# Tuning a minibinder against a DUF3168 protein

The starting design is a 66-residue helical minibinder that sits with its first and third helices against a DUF3168 domain-containing protein from an unclassified Chelatococcus. All structures and outcomes here come from computer prediction, and none has been confirmed by experiment.

Target sequence: MEVTHALQAAAVAALKASPAVTALVAGRVLDRVPDKTAFPYVNLSGFQLIQDDADCIDGAEIFFDVHVWSRTVARTESADIAGAVREVLHKATLLLTDAELTELEHRDTRYMRDPDGVTNHAVVTFRALIEAL

Starting design: GLSPEEEERNEAEFQATTARFHKAMEEGDQAKARALLEEAARMDNPILKIALHTFRQQFRKKFLGQ

Predicted complex (target, then binder):
């Protein structure tokens, strides 16, 4: 299994397995967002495999984003969901198919409100170090 | 891979199993939670195979103090 796909599958499964995340978004942790998806929801995207010019012989460095989408007057819902996402993934030990996750860390969270004034968006960025088995 | 129909069945099975496990955990029913972990381990469901790692960590933390 390609390492980016393995990481995405494991991250999605971990988020869906979290009671804190599920209480906020139910099962709406998506890799592809269907039309008319109910708010709030989370989707993963922006997977970027980084070429290592150094001595990383058997590993991959991958950055990815977890997007939080919320439609409430207050911004607390998107912040609560982003916090739950960080609690699940930051330094998580995840099982990857045919690979080993050696490090997973939160790097950045950015909050935005869409021009419509009611859609809140958080982007939670993670860095993963993975070795193929 | 899997057909769209197979993926939908796997997703529905995963969601149902997760809901049953979380309910047993919320109720503090250790025996039922353990039985659900054993059941999930026997399912031919690639999402559950990955998620079992997380479910076992949740179980140990709640019932075994780890």
């Amino acid at each position: 299994m390609e390492v980016t796909h393995a990481l995405q599958a494991a991250a999605v499964a971990a988020l869906k397995a979290s009671p804190a995340v599920t209480a906020l978004v139910a099962g709406r942790v998506l890799d592809r967002v269907p039309d008319k998806t109910a708010f709030p929801y989370v989707n993963l995207s922006g997977f970027q495999l980084i070429q290592d010019d150094a001595d990383c012989i058997d590993g991959a460095e991958i950055f990815f984003d977890v997007h939080v989408w919320s439609r409430t007057v207050a911004r607390t819902e998107s912040a609560d969901i982003a916090g739950a996402v960080r609690e699940v993934l930051h330094k998580a030990t995840l099982l990857l198919t045919d690979a080993e996750l050696t490090e997973l860390e939160h790097r950045d969270t950015r909050y935005m409100r869409d021009p419509d004034g009611v859609t809140n968006h958080a982007v939670v960025t993670f860095r993963a170090l993975i070795e193929a088995l | 891979g899997l057909s769209p129909e197979e993926e939908e069945r796997n997703e529905a099975e995963f969601q149902a199993t997760t809901a049953r496990f979380h309910k047993a955990m919320e109720e503090g029913d250790q025996a039922k939670a353990r039985a659900l972990l054993e059941e999930a381990a026997r399912m031919d469901n690639p999402i559950l195979k990955i998620a079992l790692h997380t479910f076992r960590q949740q179980f140990r933390k709640k019932f075994l103090g780890q």

On the binder's first helix, Glu11 forms a salt bridge with the target's Lys16, and Phe14 packs against that same lysine. The binder's His22 rests on the target's Pro19 and hydrogen-bonds to the backbone of its Ala17.

The third helix runs along an alanine-rich stretch of the target. The binder's Ile50 covers target Ala10 and Ala13, while its Thr54, Phe55 and Gln58 gather around target Ala17. Nearby, the binder's His53 and Gln57 reach a target loop containing Thr93, Leu94 and Leu95.

Each trial applies one or more swaps to the baseline, meaning the best design so far.

## The histidines at the loop and the proline

Trial 1. Should His53Tyr be considered a predicted gain-of-binding variant?

Result: No, predicted binding is about neutral, and the baseline stays. On the binder's third helix, His53 hydrogen-bonds to both the side chain and backbone of target Thr93 and packs against Leu94 and Leu95. Tyrosine lies against the same residues without those bonds, and the binder's Gln57 also loses its bond to Thr93. The larger ring may make up in packing what it gives away in polar contacts.

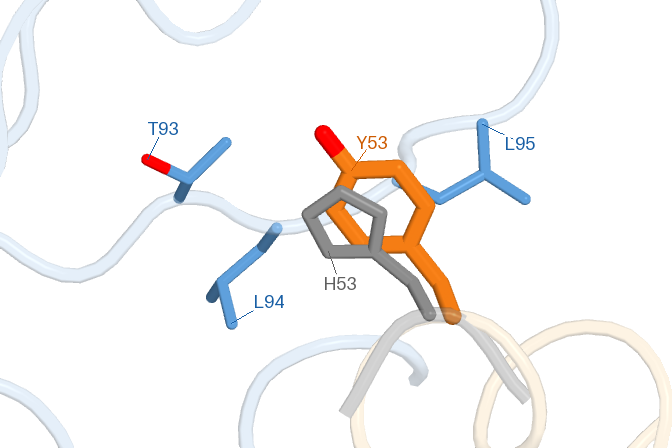
His53Tyr beside target Thr93, Leu94 and Leu95, with the old side chain in gray, the new one in orange and target residues in blue. Each close-up shows one of several predicted models, with close polar atoms joined by dashes; the text counts only contacts that most of the models share.

Trial 2. Is His22Trp predicted to bind better, worse or the same as the baseline?

Result: Worse. The model no longer places the binder reliably, so there are no new contacts to read. Histidine pairs a backbone hydrogen bond at target Ala17 with packing on Pro19, and tryptophan's double ring may be too bulky to do likewise.

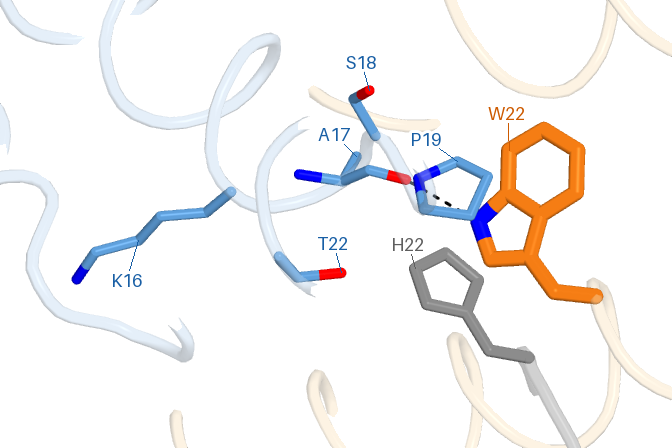
His22Trp near the target's Lys16, Ala17, Ser18, Pro19 and Thr22.

Trial 3. Does His53Leu hurt predicted binding?

Result: Yes, it hurts, and the docking becomes uncertain. Leucine cannot make histidine's hydrogen bonds to target Thr93, but tyrosine drops those too at no clear cost. That suggests a flat ring suits this loop better than a branched aliphatic side chain.

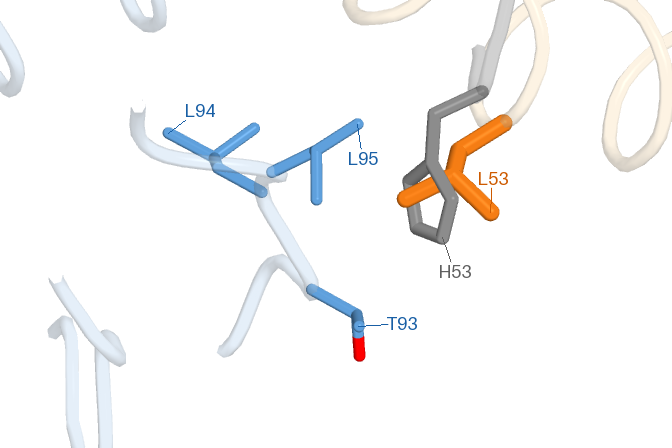
His53Leu with target Thr93, Leu94 and Leu95.

## Along the alanine-rich helix and its edges

Trial 4. How do Thr17Arg, Ile47Leu and Gln57Leu together alter predicted recognition of the target?

Result: Recognition worsens, and no dependable binding arrangement emerges. In the baseline, the binder's Thr17 has no consistent target contact, Ile47 only grazes target Ala13, and Gln57 hydrogen-bonds to target Thr93. Leucine cannot keep that bond, but it also vanishes in the neutral first trial, so its loss is an incomplete explanation.

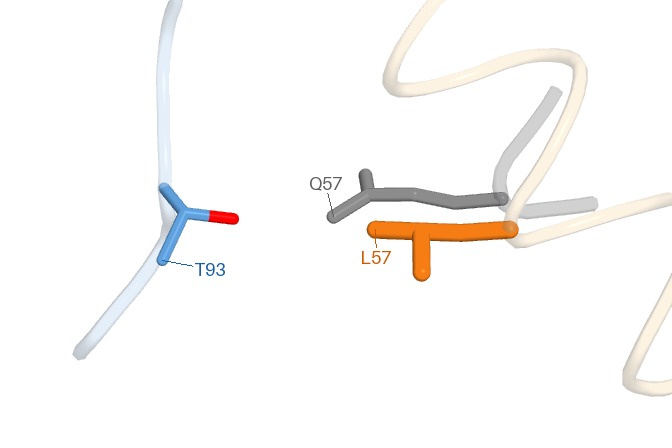
Gln57Leu next to target Thr93.

Trial 5. Is the combination of Ile50Leu, Phe55Tyr and Gln57Tyr expected to gain binding?

Result: No, it is predicted to lose binding, and the binder's position is unresolved. These third-helix swaps reshape the side chain over target Ala10 and Ala13, add a hydroxyl to the ring on Ala17, and put a large ring by Thr93. Any of them could disturb the fit.

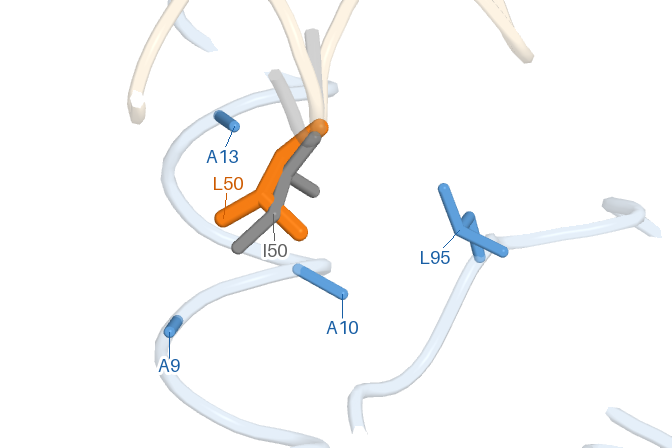
Ile50Leu with target Ala9, Ala10, Ala13 and Leu95.

Trial 6. Does Thr54Trp come out better, worse or the same in predicted binding?

Result: Worse, with no trustworthy model of the complex. The binder's small Thr54 packs on target Ala17. Alanines leave room for a larger partner, but tryptophan's broad, rigid rings may be the wrong shape for the space between the target's helix and loop.

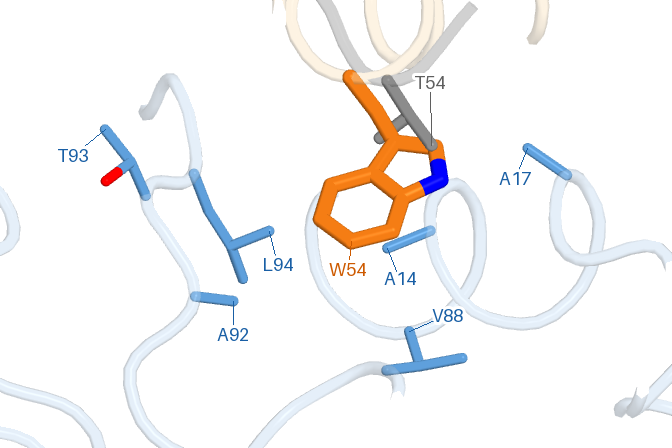
Thr54Trp among target Ala14, Ala17, Val88, Ala92, Thr93 and Leu94.

Trial 7. Do His22Tyr, Lys49Arg and Gln58Met hurt the binder's predicted binding?

Result: Yes, they hurt, leaving the docking in doubt. The binder's His22 and Gln58 both hydrogen-bond to the backbone of target Ala17, while Lys49 just brushes target Leu95. Methionine lacks glutamine's amide, and tyrosine puts its polar group farther out than histidine does. The bonding around Ala17 may suffer, though no swap is isolated.

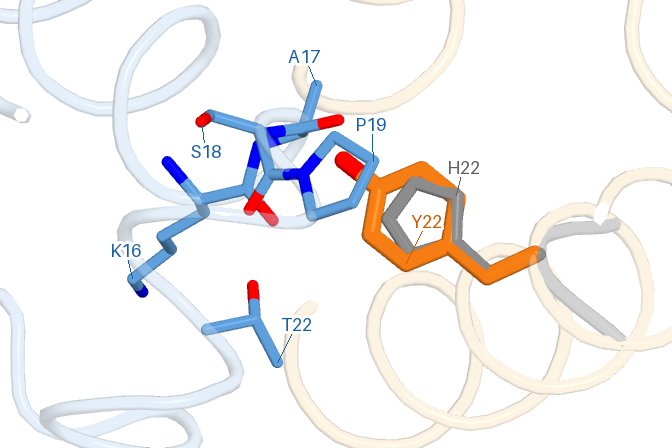
His22Tyr, with the variant laid onto the earlier design's pose, beside target Lys16, Ala17, Ser18, Pro19 and Thr22.

Trial 8. What do Phe14Gln, His22Ile and His53Tyr do to predicted recognition?

Result: Recognition worsens, and the model cannot settle on a placement. His53Tyr is about neutral alone, so suspicion falls on the first-helix swaps. Glutamine removes the ring that lies against target Lys16, and isoleucine has no polar side-chain group to offer the backbone of target Ala17.

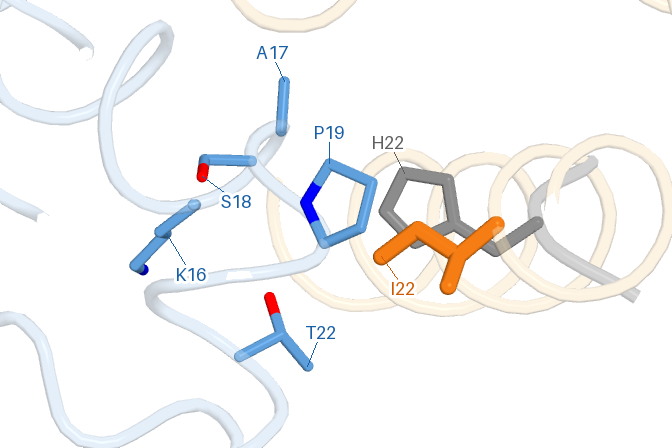
His22Ile near target Lys16, Ala17, Ser18, Pro19 and Thr22.

## The first helix behind the contact surface

Trial 9. Should Thr17Trp count as a predicted gain-of-binding variant?

Result: Yes, it gains a great deal in the prediction and becomes the baseline. Neither threonine nor tryptophan at binder position 17 keeps a steady contact with the target. Elsewhere, the binder's Ala51 now packs on target Ala13. Tryptophan may steady the binder's own helices, but the contacts do not explain so large an effect.

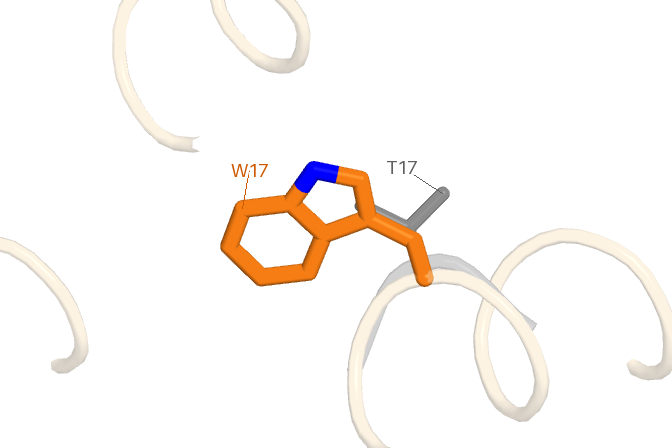
Thr17Trp on the binder, with no target residue close enough to be drawn.

## Between the target's helix and loop

Trial 10. With Ile50Thr, His53Tyr and Thr54Tyr, is predicted binding better, worse or the same?

Result: Better, and all three swaps join Trp17 in the baseline. The binder's Ile50, which had been covering target Ala9, Ala10 and Ala13, gives way to a threonine touching only Ala13. Tyr53 keeps histidine's packing on target Leu95 but drops its backbone bond to Thr93. The binder's Ala51 and Gln57 also lose their contacts with target Ala13 and Thr93, respectively.

Position 54 makes the new contacts. Where threonine touched target Ala17, tyrosine packs on Ala13, Ala14 and Leu94 and hydrogen-bonds to the backbone of Leu95. Spanning helix and loop this way is a plausible source of the gain, though this trial cannot divide the credit.

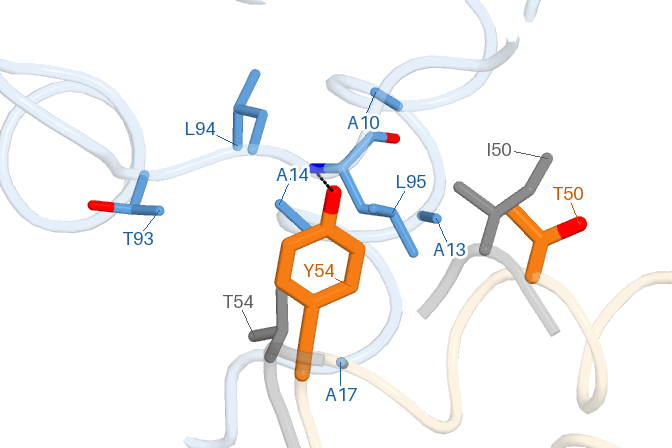
Thr54Tyr and Ile50Thr with target Ala10, Ala13, Ala14, Ala17, Thr93, Leu94 and Leu95.

Trial 11. Is Tyr54Met expected to hurt binding?

Result: Yes, it hurts badly in the prediction. Methionine packs on target Ala13, Ala14 and Ala17 but gives up Leu94 and the backbone bond to Leu95. The binder's Tyr53 picks up a bond to that backbone and Gln58 touches target Pro19, yet these do not compensate. Position 54 seems to need tyrosine's particular shape and polar tip, since neither methionine here nor tryptophan in the starting design does well.

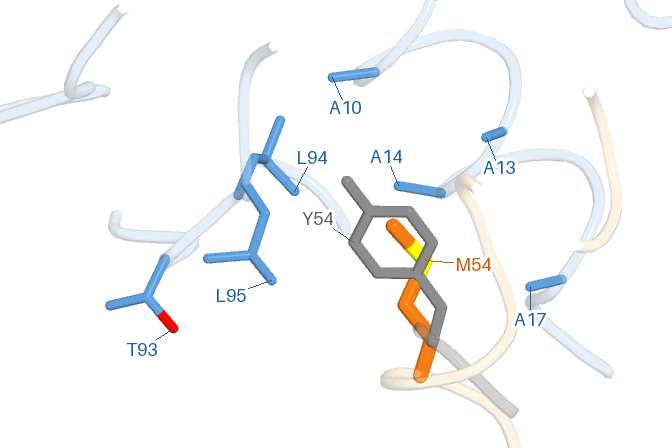
Tyr54Met with target Ala10, Ala13, Ala14, Ala17, Thr93, Leu94 and Leu95.

Trial 12. How do Glu11Ser, Tyr53Asp and Tyr54Phe change the way the binder is predicted to recognise the target?

Result: Recognition worsens sharply, and no reliable docking remains. Serine cannot form the salt bridge to target Lys16, aspartate puts a charge where a ring lay on Leu95, and phenylalanine lacks the hydroxyl that can bond to Leu95's backbone. Each is a plausible cost, and their shares are unknown.

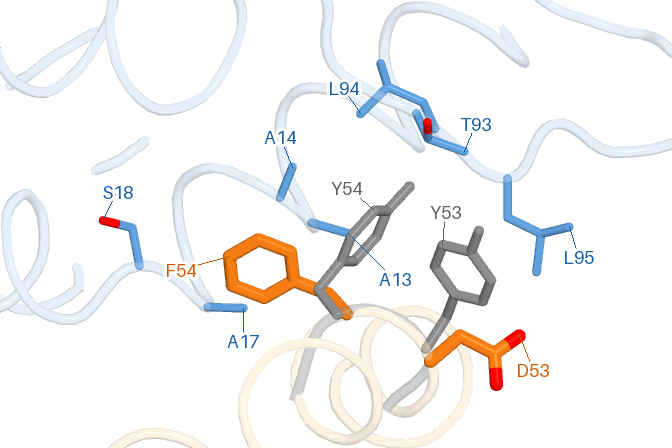
Tyr54Phe and Tyr53Asp, with the variant laid onto the earlier design's pose, near target Ala13, Ala14, Ala17, Ser18, Thr93, Leu94 and Leu95.

## Around the target's Lys16 and Ala17

Trial 13. Would Phe14Leu be a gain-of-binding variant in the model?

Result: No, predicted binding falls steeply. The binder's Phe14 packs against target Lys16, whereas leucine hardly reaches it. New contacts from binder Ile47 to Lys16 and from Ala51 to target Ala13 do not rescue the design. An aromatic face can support a lysine's long carbon chain and interact favorably with its charge, which may be why another hydrophobic residue is not enough.

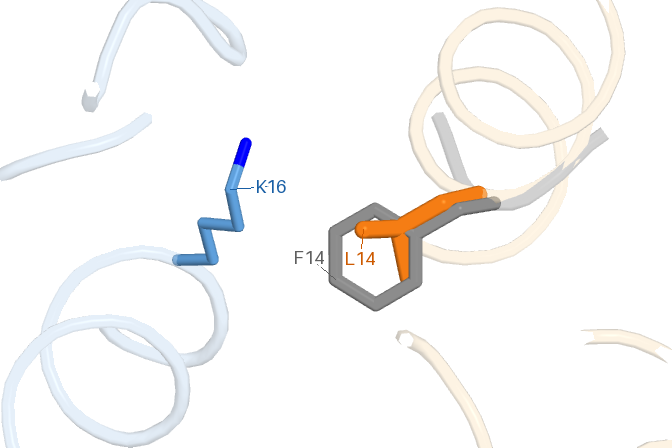
Phe14Leu beside target Lys16.

Trial 14. Do Glu11Lys, Phe55Tyr and Gln58Glu leave predicted binding better, worse or the same?

Result: Far worse. Lysine at binder position 11 loses the salt bridge to target Lys16 and makes no lasting contact. Tyr55 packs on target Ala17 as phenylalanine did. Glu58 lies against target Ala17, Ser18 and Pro19 but loses glutamine's backbone bond, as expected of a charged carboxylate with no hydrogen to donate.

The surroundings shift too. The binder's His22 gains a backbone bond to target Lys16 and packing on Ala17, and Tyr54 reaches Ala10, while Phe14 leaves Lys16 and Thr50 leaves Ala13. The charge reversal is a likely contributor, but it is not tested alone.

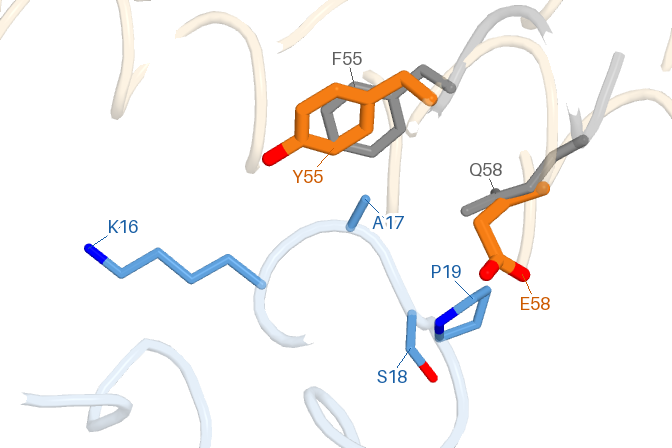
Gln58Glu and Phe55Tyr with target Lys16, Ala17, Ser18 and Pro19.

Trial 15. Does Gln58His hurt binding in the prediction?

Result: Yes, it hurts. Histidine keeps the hydrogen bond to the backbone of target Ala17 and adds packing on Pro19, so the contacts do not account for the decline. Glutamine's flexibility may simply allow a more comfortable geometry.

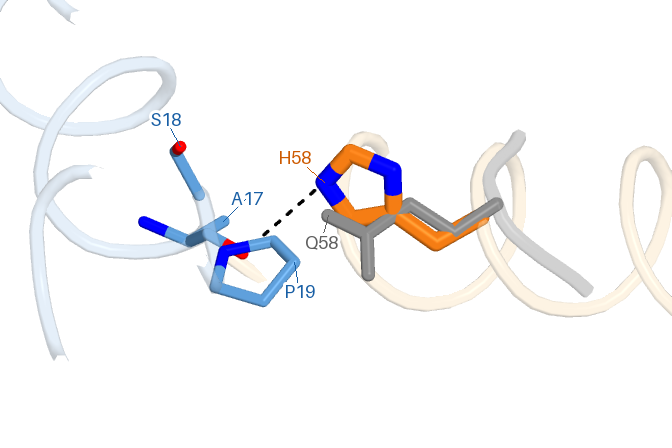
Gln58His next to target Ala17, Ser18 and Pro19.

Trial 16. How does Glu11Met affect predicted recognition?

Result: Recognition worsens greatly, and the binder's placement becomes unreliable. Methionine is similar to glutamate in length but uncharged, so it cannot form the salt bridge to target Lys16. This lone swap suggests that the charge pair matters, in line with the serine and lysine variants.

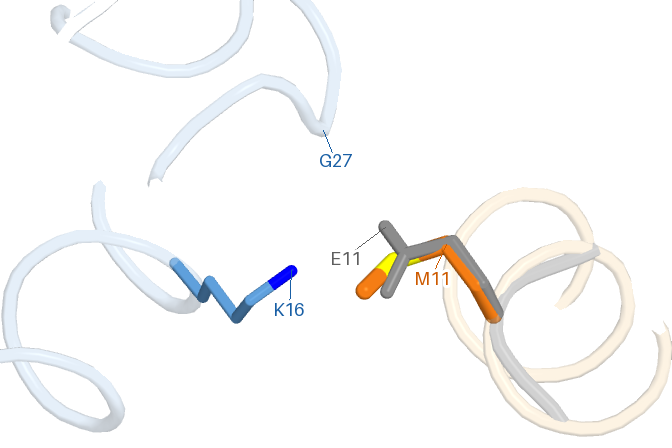
Glu11Met, with the variant laid onto the earlier design's pose, near target Lys16 and Gly27.

Trial 17. Should Gln15His be considered a predicted gain-of-binding variant?

Result: No, it loses heavily in the prediction. Gln15, on the binder's first helix, only skims target Gly27, while histidine packs against it. The added contact does not explain the drop, although a rigid ring might crowd this loop.

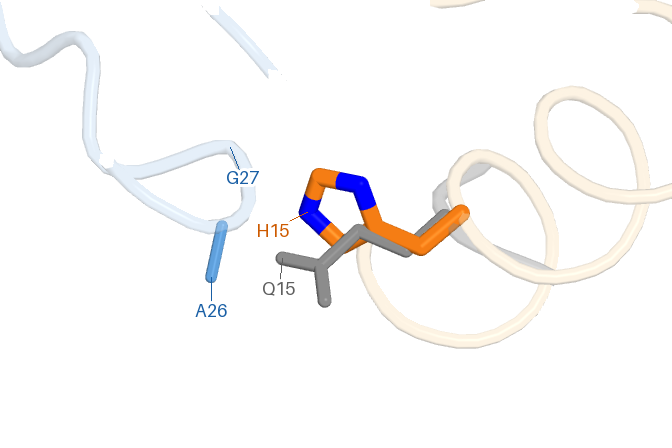
Gln15His beside target Ala26 and Gly27.

## What this target wants from a binder

The best design overall comes from trial 10 and carries Thr17Trp, Ile50Thr, His53Tyr and Thr54Tyr. Its predicted binding is far better than the start's, and its interface is modelled with confidence.

Final design: GLSPEEEERNEAEFQAWTARFHKAMEEGDQAKARALLEEAARMDNPILKTALYYFRQQFRKKFLGQ

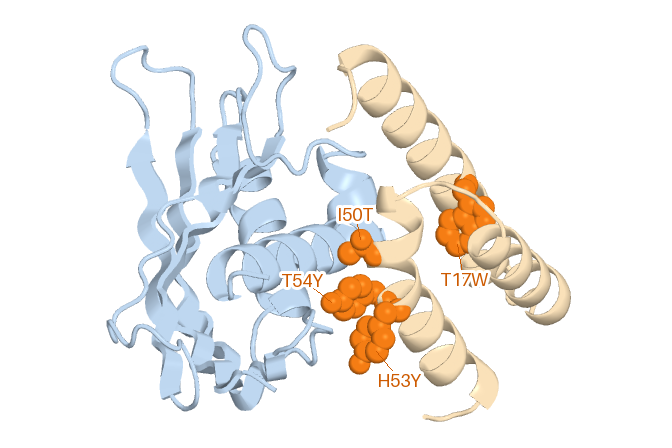
The whole final complex, with the target in pale blue, the binder in pale orange and the side chains that differ from the start as orange spheres.

On the binder's first helix, the predictions favor an acidic residue at 11 and an aromatic ring at 14, both engaging target Lys16. They favor keeping the compact His22, which now packs on target Pro19 and Thr22. Tryptophan at binder position 17 brings a large predicted gain without a steady target contact of its own.

On the third helix, they favor tyrosine at 54, with its ring on target Ala13, Ala14 and Leu94 and a hydrogen bond to the backbone of Leu95. A ring at 53, histidine or tyrosine, suits target Leu95, and the small Thr50 is accommodated over Ala13. Phe55 covers target Ala17, while Gln58 bonds to its backbone.

The predictions argue against removing the charge at binder position 11, or using leucine at 14 or 53, tryptophan at 22 or 54, or methionine at 54. They also warn against histidine at 15 or 58, where extra contact with the target comes with weaker predicted binding.